# Nanobody mutations at the interface with UPF0235 protein ENR54_03040

## Sequences and site

Target, UPF0235 protein ENR54_03040 from Planctomycetota: MIELTEHREGIILRVRAQPGASRNAVLGSHGGALKISVTSPPEKGKANAAISEVLCEVLGLRHDQVVLLGGAGSRNKRFLIRGLTPAQLHAQLAVD

Starting binder, a nanobody (VHH): QVQLQESGGGLVQAGGSLRLSCAASGTDISINIVGWYRQAPGKERELVAGITRGGVEIYADSVKGRFTISRDNAKNTVYLQMNSLKPEDTAVYYCAVAPEDVRNFGSEYYYWGQGTQVTVSS

Folding the sequences together gives this model.
Amino acid sequence: MIELTEHREGIILRVRAQPGASRNAVLGSHGGALKISVTSPPEKGKANAAISEVLCEVLGLRHDQVVLLGGAGSRNKRFLIRGLTPAQLHAQLAVD
Amino acid sequence: QVQLQESGGGLVQAGGSLRLSCAASGTDISINIVGWYRQAPGKERELVAGITRGGVEIYADSVKGRFTISRDNAKNTVYLQMNSLKPEDTAVYYCAVAPEDVRNFGSEYYYWGQGTQVTVSS
Repeated sequence: MIELTEHREGIILRVRAQPGASRNAVLGSHGGALKISVTSPPEKGKANAAISEVLCEVLGLRHDQVVLLGGAGSRNKRFLIRGLTPAQLHAQLAVD
Repeated sequence: QVQLQESGGGLVQAGGSLRLSCAASGTDISINIVGWYRQAPGKERELVAGITRGGVEIYADSVKGRFTISRDNAKNTVYLQMNSLKPEDTAVYYCAVAPEDVRNFGSEYYYWGQGTQVTVSS
């Protein structure tokens, strides 16, 4: 189950990152966060961009609707998602 | 016209494995959102696993670590490898392919196969 936090501009989504993986994938929840693997190397700038692209792809969003708010150098990241409700996020991310 | 034909369902004991296949025609799975959904009696149809247009895989919480989606673009075929099956995985499994203008999972405009029954006995 992912924990979503309301924000004045949208919804905060916590992400647990797995860089350097064999595939780009959304792997369900992990401790209230969405687990995302990316093939990009663990260098924080590359993994962050790849995770943003994964979110845009899965949610059908434009790049300005997905904003990294925190955790740029951490596996535990926070993203602002604009333009979707919590119900839409749960459904589209296949999480409870 | 789009046609999707599922195969590979059946009866299996808990802990077992099955591999589902979905042969598609009339649409190109390499450029469309594709996925596997399931519907158990008395429940809503739910996404099990999918692949975005850009090749990003998505897995439902209920199947993470046990199921793997894949596709063979040359054969225009989507697969679902199901391992460590549990009785709660019992459902009709549907292959789905989105129309070219759909960009997110959960659209009501997906093309659907007829479904294949998976039954997991305890």

Residues were numbered sequentially along each chain, without an antibody numbering scheme. All structures and mutation effects were computed by structure prediction, and none was measured.

The site comprised a target strand (A25 to S29) with the preceding R23 and N24, a helix bearing V54, E57 and V58, and the C-terminal stretch from Q92 onward. In the starting model, binder CDR2 residues E57 and Y59 paired their backbones with target N24 and V26, and binder E57 formed a salt bridge with target R23. The target had its own E57, which accepted hydrogen bonds from binder T52 and the backbone of binder G54.

Binder V56 lay against the helix, and binder I58 against target V26 and L93. From the binder framework, D61 and K64 hydrogen-bonded to target S29, while N104 in CDR3 bonded to target Q92. Each round mutated the running best, initially the starting binder.

## CDR2 and the adjoining loops

In round 1, R53G worsened predicted binding. The CDR2 arginine had made no stable contact, and the glycine only grazed target E57. The contacts did not explain the decline, although glycine may have loosened the loop.

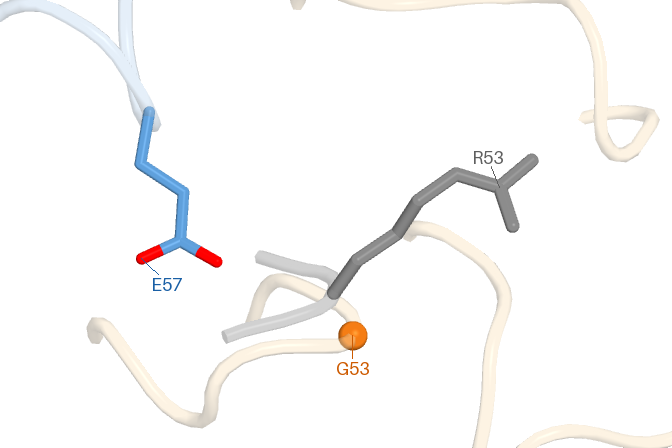
R53G beside target E57, with the old side chain in gray, the new one in orange and the target in blue. The close-ups each come from a single predicted structure, whose polar contacts are dashed; the description keeps to bonds found in a majority of the models.

In round 2, the modelled interface of E57D/F105R was far worse than that of the running best. No reliable binding arrangement emerged. Aspartate kept the charge but may have been too short to reach target R23, while arginine put a charge where CDR3 had brushed hydrophobic target V58. The two effects could not be separated.

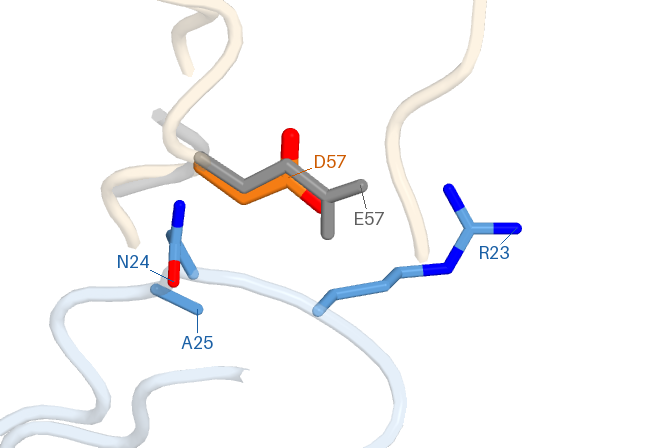
E57D near target R23, N24 and A25, with the variant overlaid on the earlier pose.

In round 3, T52Y/E57A/I58V/N104S was predicted to weaken binding greatly. The variant could not be placed with confidence. It lacked the acid that had paired with target R23, enlarged the threonine facing the helix, and shortened the side chains that had reached target L93 and Q92. Any of these changes could have contributed.

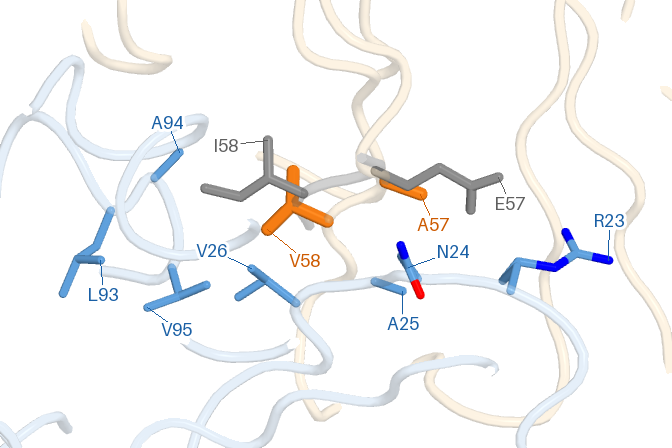
E57A and I58V near target R23 to V26 and L93 to V95.

For V34M/T52F in round 4, predicted binding declined. Binder position 34, in CDR1, had no lasting contact before or after. Binder F52 still lay against target E57 and V58 but had no hydroxyl to bond with the glutamate, a plausible cause of the decline. Binder I58 gained contact with target A94, while binder V56 lost target N24 and binder D61 lost its backbone bond to A94.

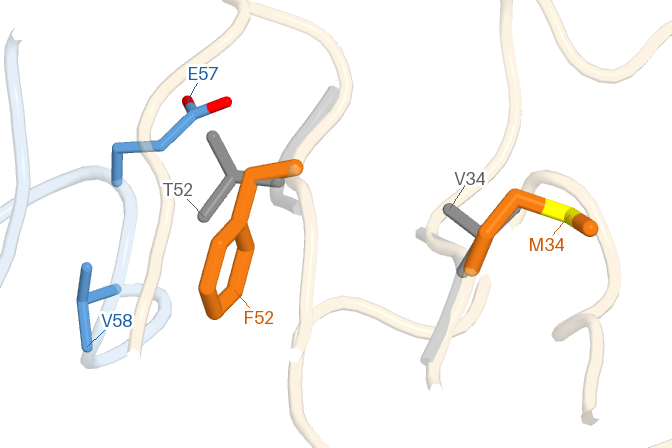
T52F and V34M, shown with target E57 and V58.

In round 5, R53H/G54F/V56I/F105L gave a much poorer modelled interface than the running best. Its position on the target was uncertain. Binder G54 had bonded to target E57 through its backbone, and binder V56 had fitted among target N24, V54, E57 and V58. Added bulk may have crowded this region, though no mutation was isolated.

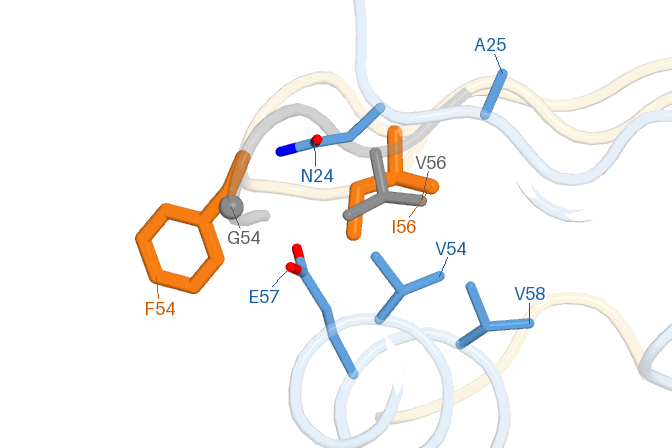
V56I and G54F near target N24, A25, V54, E57 and V58.

Round 6 introduced T52D/G54S/E57D/F105L, which was expected to bind far more weakly. Again, no dependable complex formed. Binder D52 would have brought a negative charge up to target E57 in place of a hydrogen-bond donor. The variant also altered the glycine bonded to that glutamate and shortened the partner of target R23.

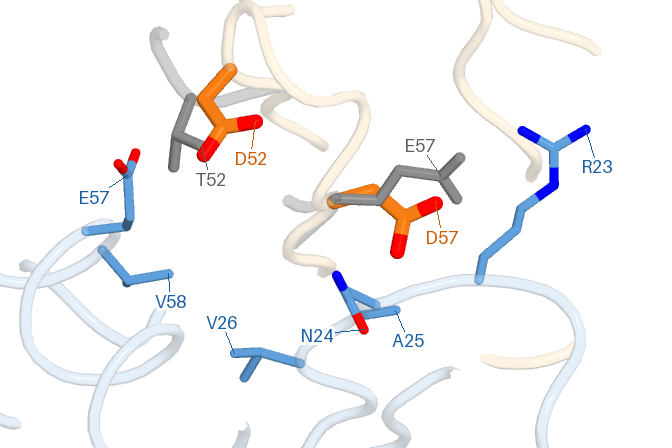
E57D and T52D near target R23 to V26, E57 and V58, overlaid on the earlier pose.

With T52Y alone in round 7, predicted binding worsened sharply. Like phenylalanine, tyrosine lay against target E57 and V58 without the hydrogen bond, and binder V56 again lost target N24. Its hydroxyl, at the far end of a ring, was apparently no substitute for that of threonine.

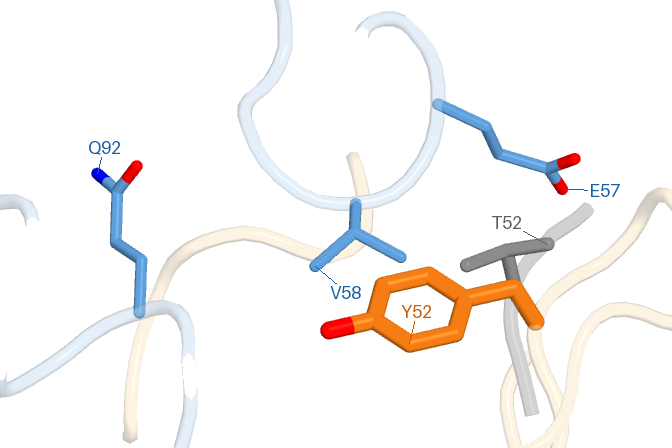
T52Y beside target E57, V58 and Q92.

In round 8, the computed interface of E57P/Y59W/R103Y/N104I fell far below that of the running best. No clear binding mode was found. Proline lacked both the charge for target R23 and the backbone NH used in strand pairing, and isoleucine could not reproduce the hydrogen bond to target Q92. The contributions of these and the two aromatic substitutions remained unresolved.

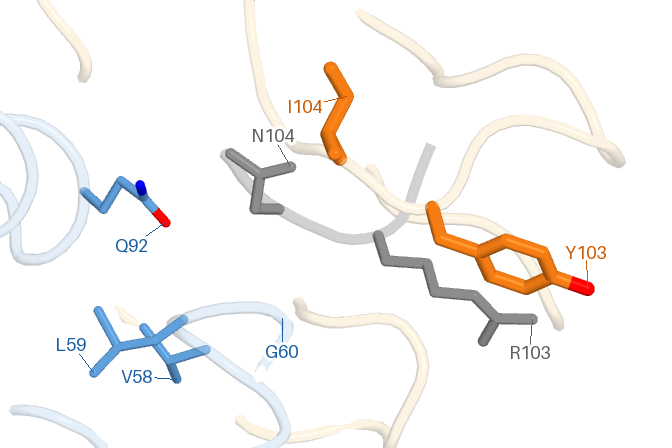
N104I and R103Y near target V58, L59, G60 and Q92, overlaid on the earlier pose.

In round 9, T52I was predicted to weaken binding severely. This single change left the binder without a reliable placement. Isoleucine kept the branching of threonine but was larger and had no hydroxyl. Together with the aromatic variants, it suggested that the spot beside target E57 suited a compact hydrogen-bond donor.

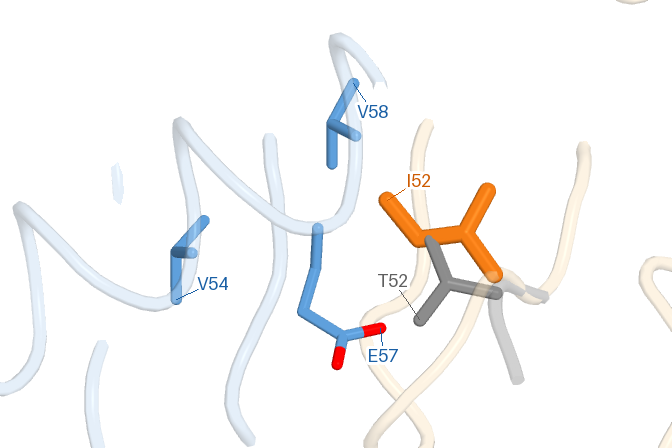
T52I near target V54, E57 and V58, overlaid on the earlier pose.

## CDR1 and the patch around target L93

For N32R in round 10, predicted binding held about steady. Neither side chain at this CDR1 position made persistent contact with the target, so the added charge had no evident partner. The starting binder remained the running best.

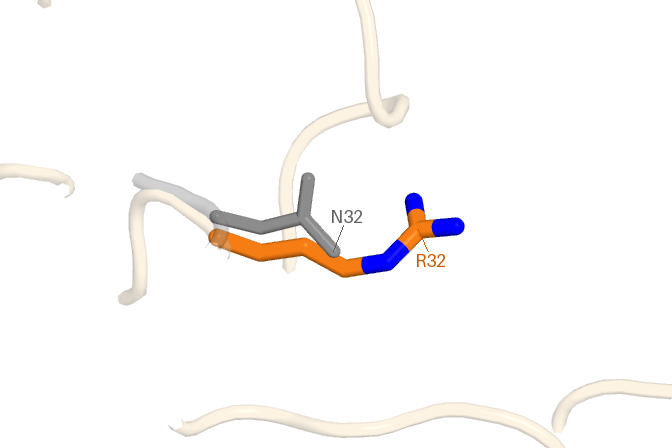
N32R, with no target residue close enough to be drawn.

In round 11, the modelled interface of I58L was better than that of the running best. Leucine kept the contacts with target V26 and L93, and binder F105 now packed against target V58, which it had only brushed. Moving the branch one carbon outward may have fitted this hydrophobic patch better without adding volume. I58L was carried forward.

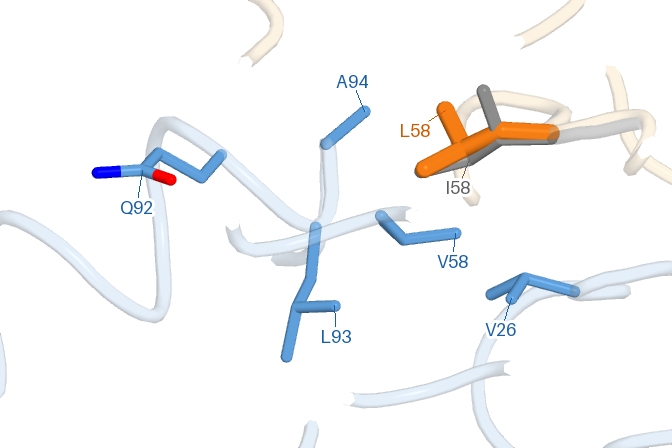
I58L beside target V26, V58, Q92, L93 and A94.

In round 12, L58F/N104R was predicted to bind much more weakly. Binder F58 kept target V26 and L93 and reached A94, but binder D61 lost its backbone bond to A94 and its contact with V95. Binder position 104 only skimmed the target, before and after. The ring may have disturbed the target's C-terminal stretch, although a role for the arginine could not be excluded.

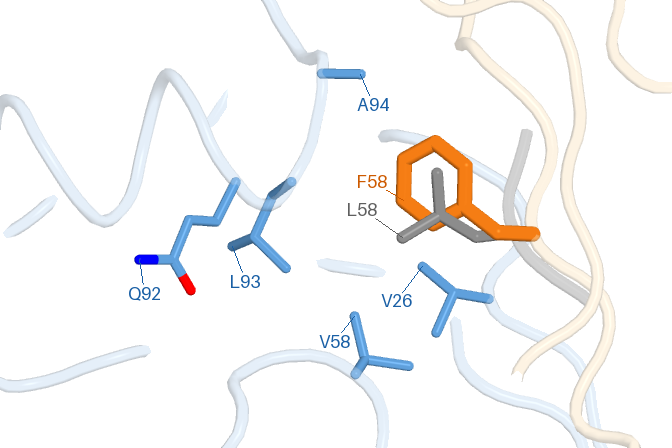
L58F beside target V26, V58, Q92, L93 and A94.

## The CDR2 turn and strand, and nearby loops

With G54L/G55S/Y59S/F105T in round 13, predicted binding dropped steeply. The model did not settle on a trustworthy complex. Replacing both binder glycines may have strained the turn beside target E57, since glycine allows backbone angles that other residues resist. The variant also removed the rings that had rested on target L27 and V58.

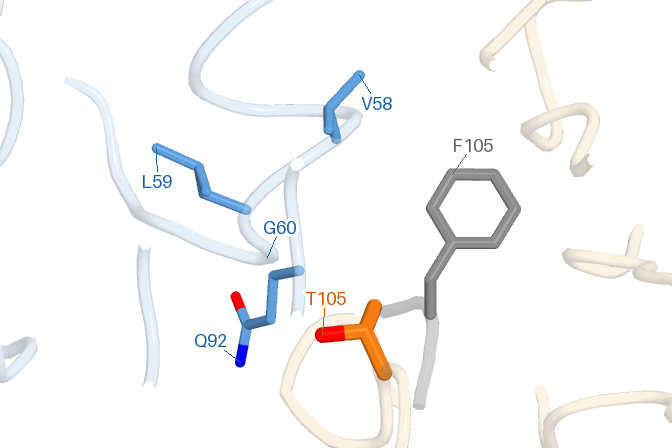
F105T near target V58, L59, G60 and Q92.

Round 14 repeated N32R, now on the I58L background, and its modelled interface roughly equalled that of the running best. The arginine again formed no stable contact and was not kept.

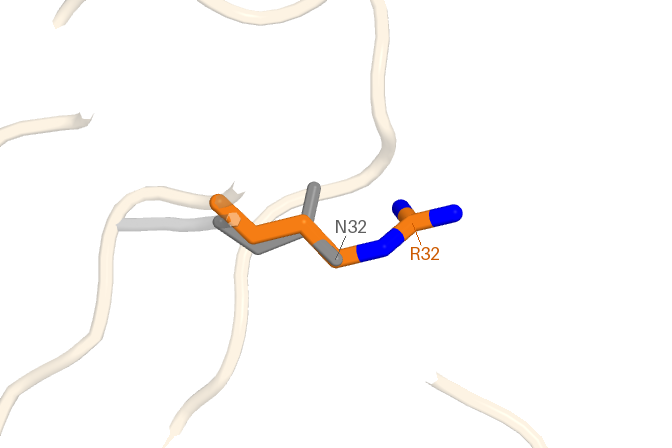
N32R, with no target residue within drawing range.

In round 15, G55A/V56L/L58Y/Y59Q was expected to weaken binding greatly. No convincing placement resulted. Besides replacing a turn glycine, it enlarged the side chain against the helix, put a polar ring into the target V26 and L93 patch, and removed the ring over target L27. No single cause could be assigned.

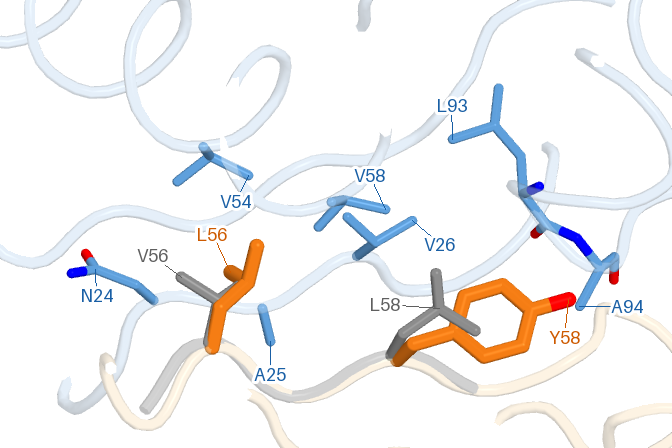
L58Y and V56L near target N24 to V26, V54, V58, L93 and A94, overlaid on the earlier pose.

For G54T/G55S/E57T/R103S in round 16, predicted binding was far worse. The complex was again too uncertain to show new contacts. Both turn glycines were gone, and threonine could not form the salt bridge with target R23. Binder R103 had only grazed target E57 and G60, making its loss a less obvious explanation.

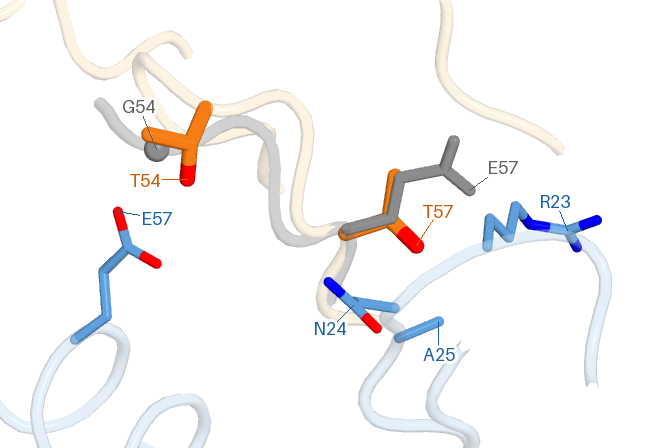
E57T and G54T near target R23, N24, A25 and E57, overlaid on the earlier pose.

## The loop periphery and target R23

In round 17, E108R/Y110F gave a better modelled interface than the running best. Neither CDR3 position held a contact with the target before or after. Binder N104 gained packing against target L59, while binder F105 lost its packing against target V58. The charge reversal or the missing hydroxyl may have shifted the loop, but the contacts did not clearly account for the gain. Both mutations were carried forward.

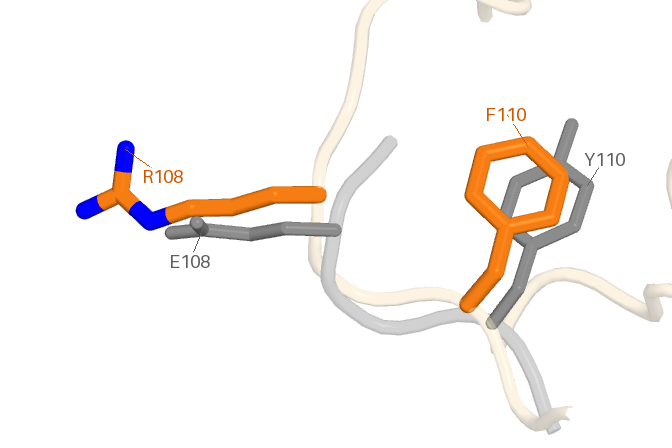
E108R and Y110F, with no target residue close enough to be drawn.

In round 18, E57M was predicted to weaken binding. Methionine preserved the backbone bonds to target N24 and V26 but lost the salt bridge with target R23. This isolated change suggested that the charge mattered beyond the strand pairing, consistent with the other uncharged replacements at this position.

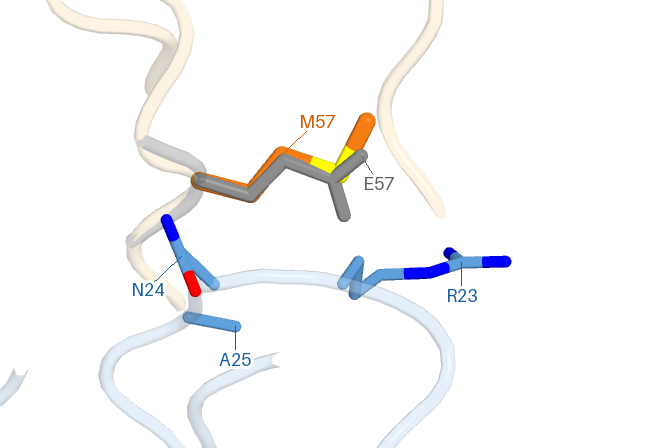
E57M beside target R23, N24 and A25.

With I31T/N32R/P99G/D101E in round 19, predicted binding improved. None of these CDR1 and CDR3 positions made a lasting contact in either form, and the only gain was renewed packing of binder E57 against target A25. N32R alone had twice been neutral, so the benefit probably involved the other mutations, perhaps through loop shape. All four were retained.

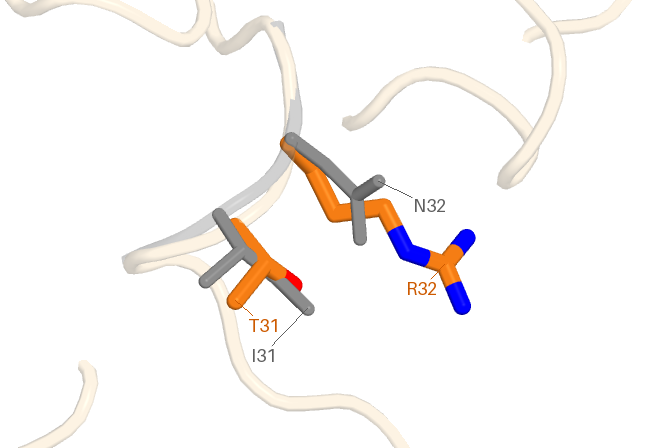
I31T and N32R, with no target residue within drawing range.

## The resulting complex

The best design overall carried I31T/N32R/I58L/P99G/D101E/E108R/Y110F. It was predicted to bind far better than the starting binder, and its interface was modelled with confidence.

Final binder: QVQLQESGGGLVQAGGSLRLSCAASGTDISTRIVGWYRQAPGKERELVAGITRGGVELYADSVKGRFTISRDNAKNTVYLQMNSLKPEDTAVYYCAVAGEEVRNFGSRYFYWGQGTQVTVSS

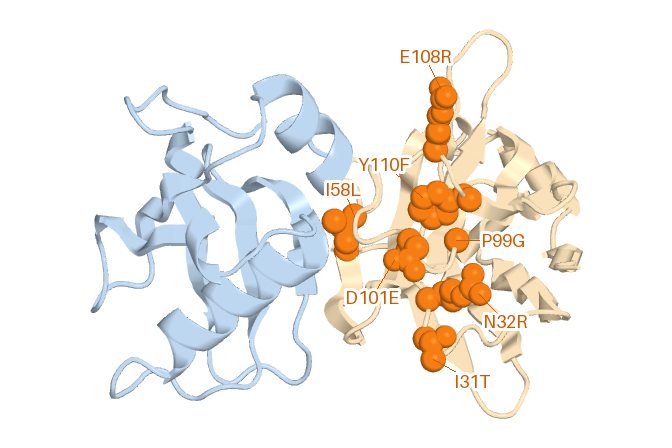
The whole final complex, with the target in pale blue, the binder in pale orange and side chains that differ from the start as orange spheres.

## What the target wants from a binder

The predictions favored a CDR2 strand paired with target N24 and V26 through binder positions 57 and 59. Position 57 was best served by glutamate, which reached target R23. Against the helix, they favored threonine at binder position 52, small and able to hydrogen-bond with target E57. At binder position 58, leucine suited the target V26 and L93 patch better than isoleucine.

Binder G54 and G55 in the turn, V56 on the helix and Y59 over target L27 were also best left intact, although they were only changed in combinations. Binder N104 finished against target L59 and Q92. The framework, never mutated, contributed L47 against target A94, K64 against L27 and S29, and D61 bonded to S29 and A94, albeit near the like charge of target D96.

The predictions argued against larger side chains at binder position 52, loss of the charge at 57 and, less certainly, aromatic rings at 58. Every variant with several CDR2 mutations fared far worse. They favored a nearly unchanged CDR2, with further variation in CDR1 and CDR3 positions that lay off the contact surface.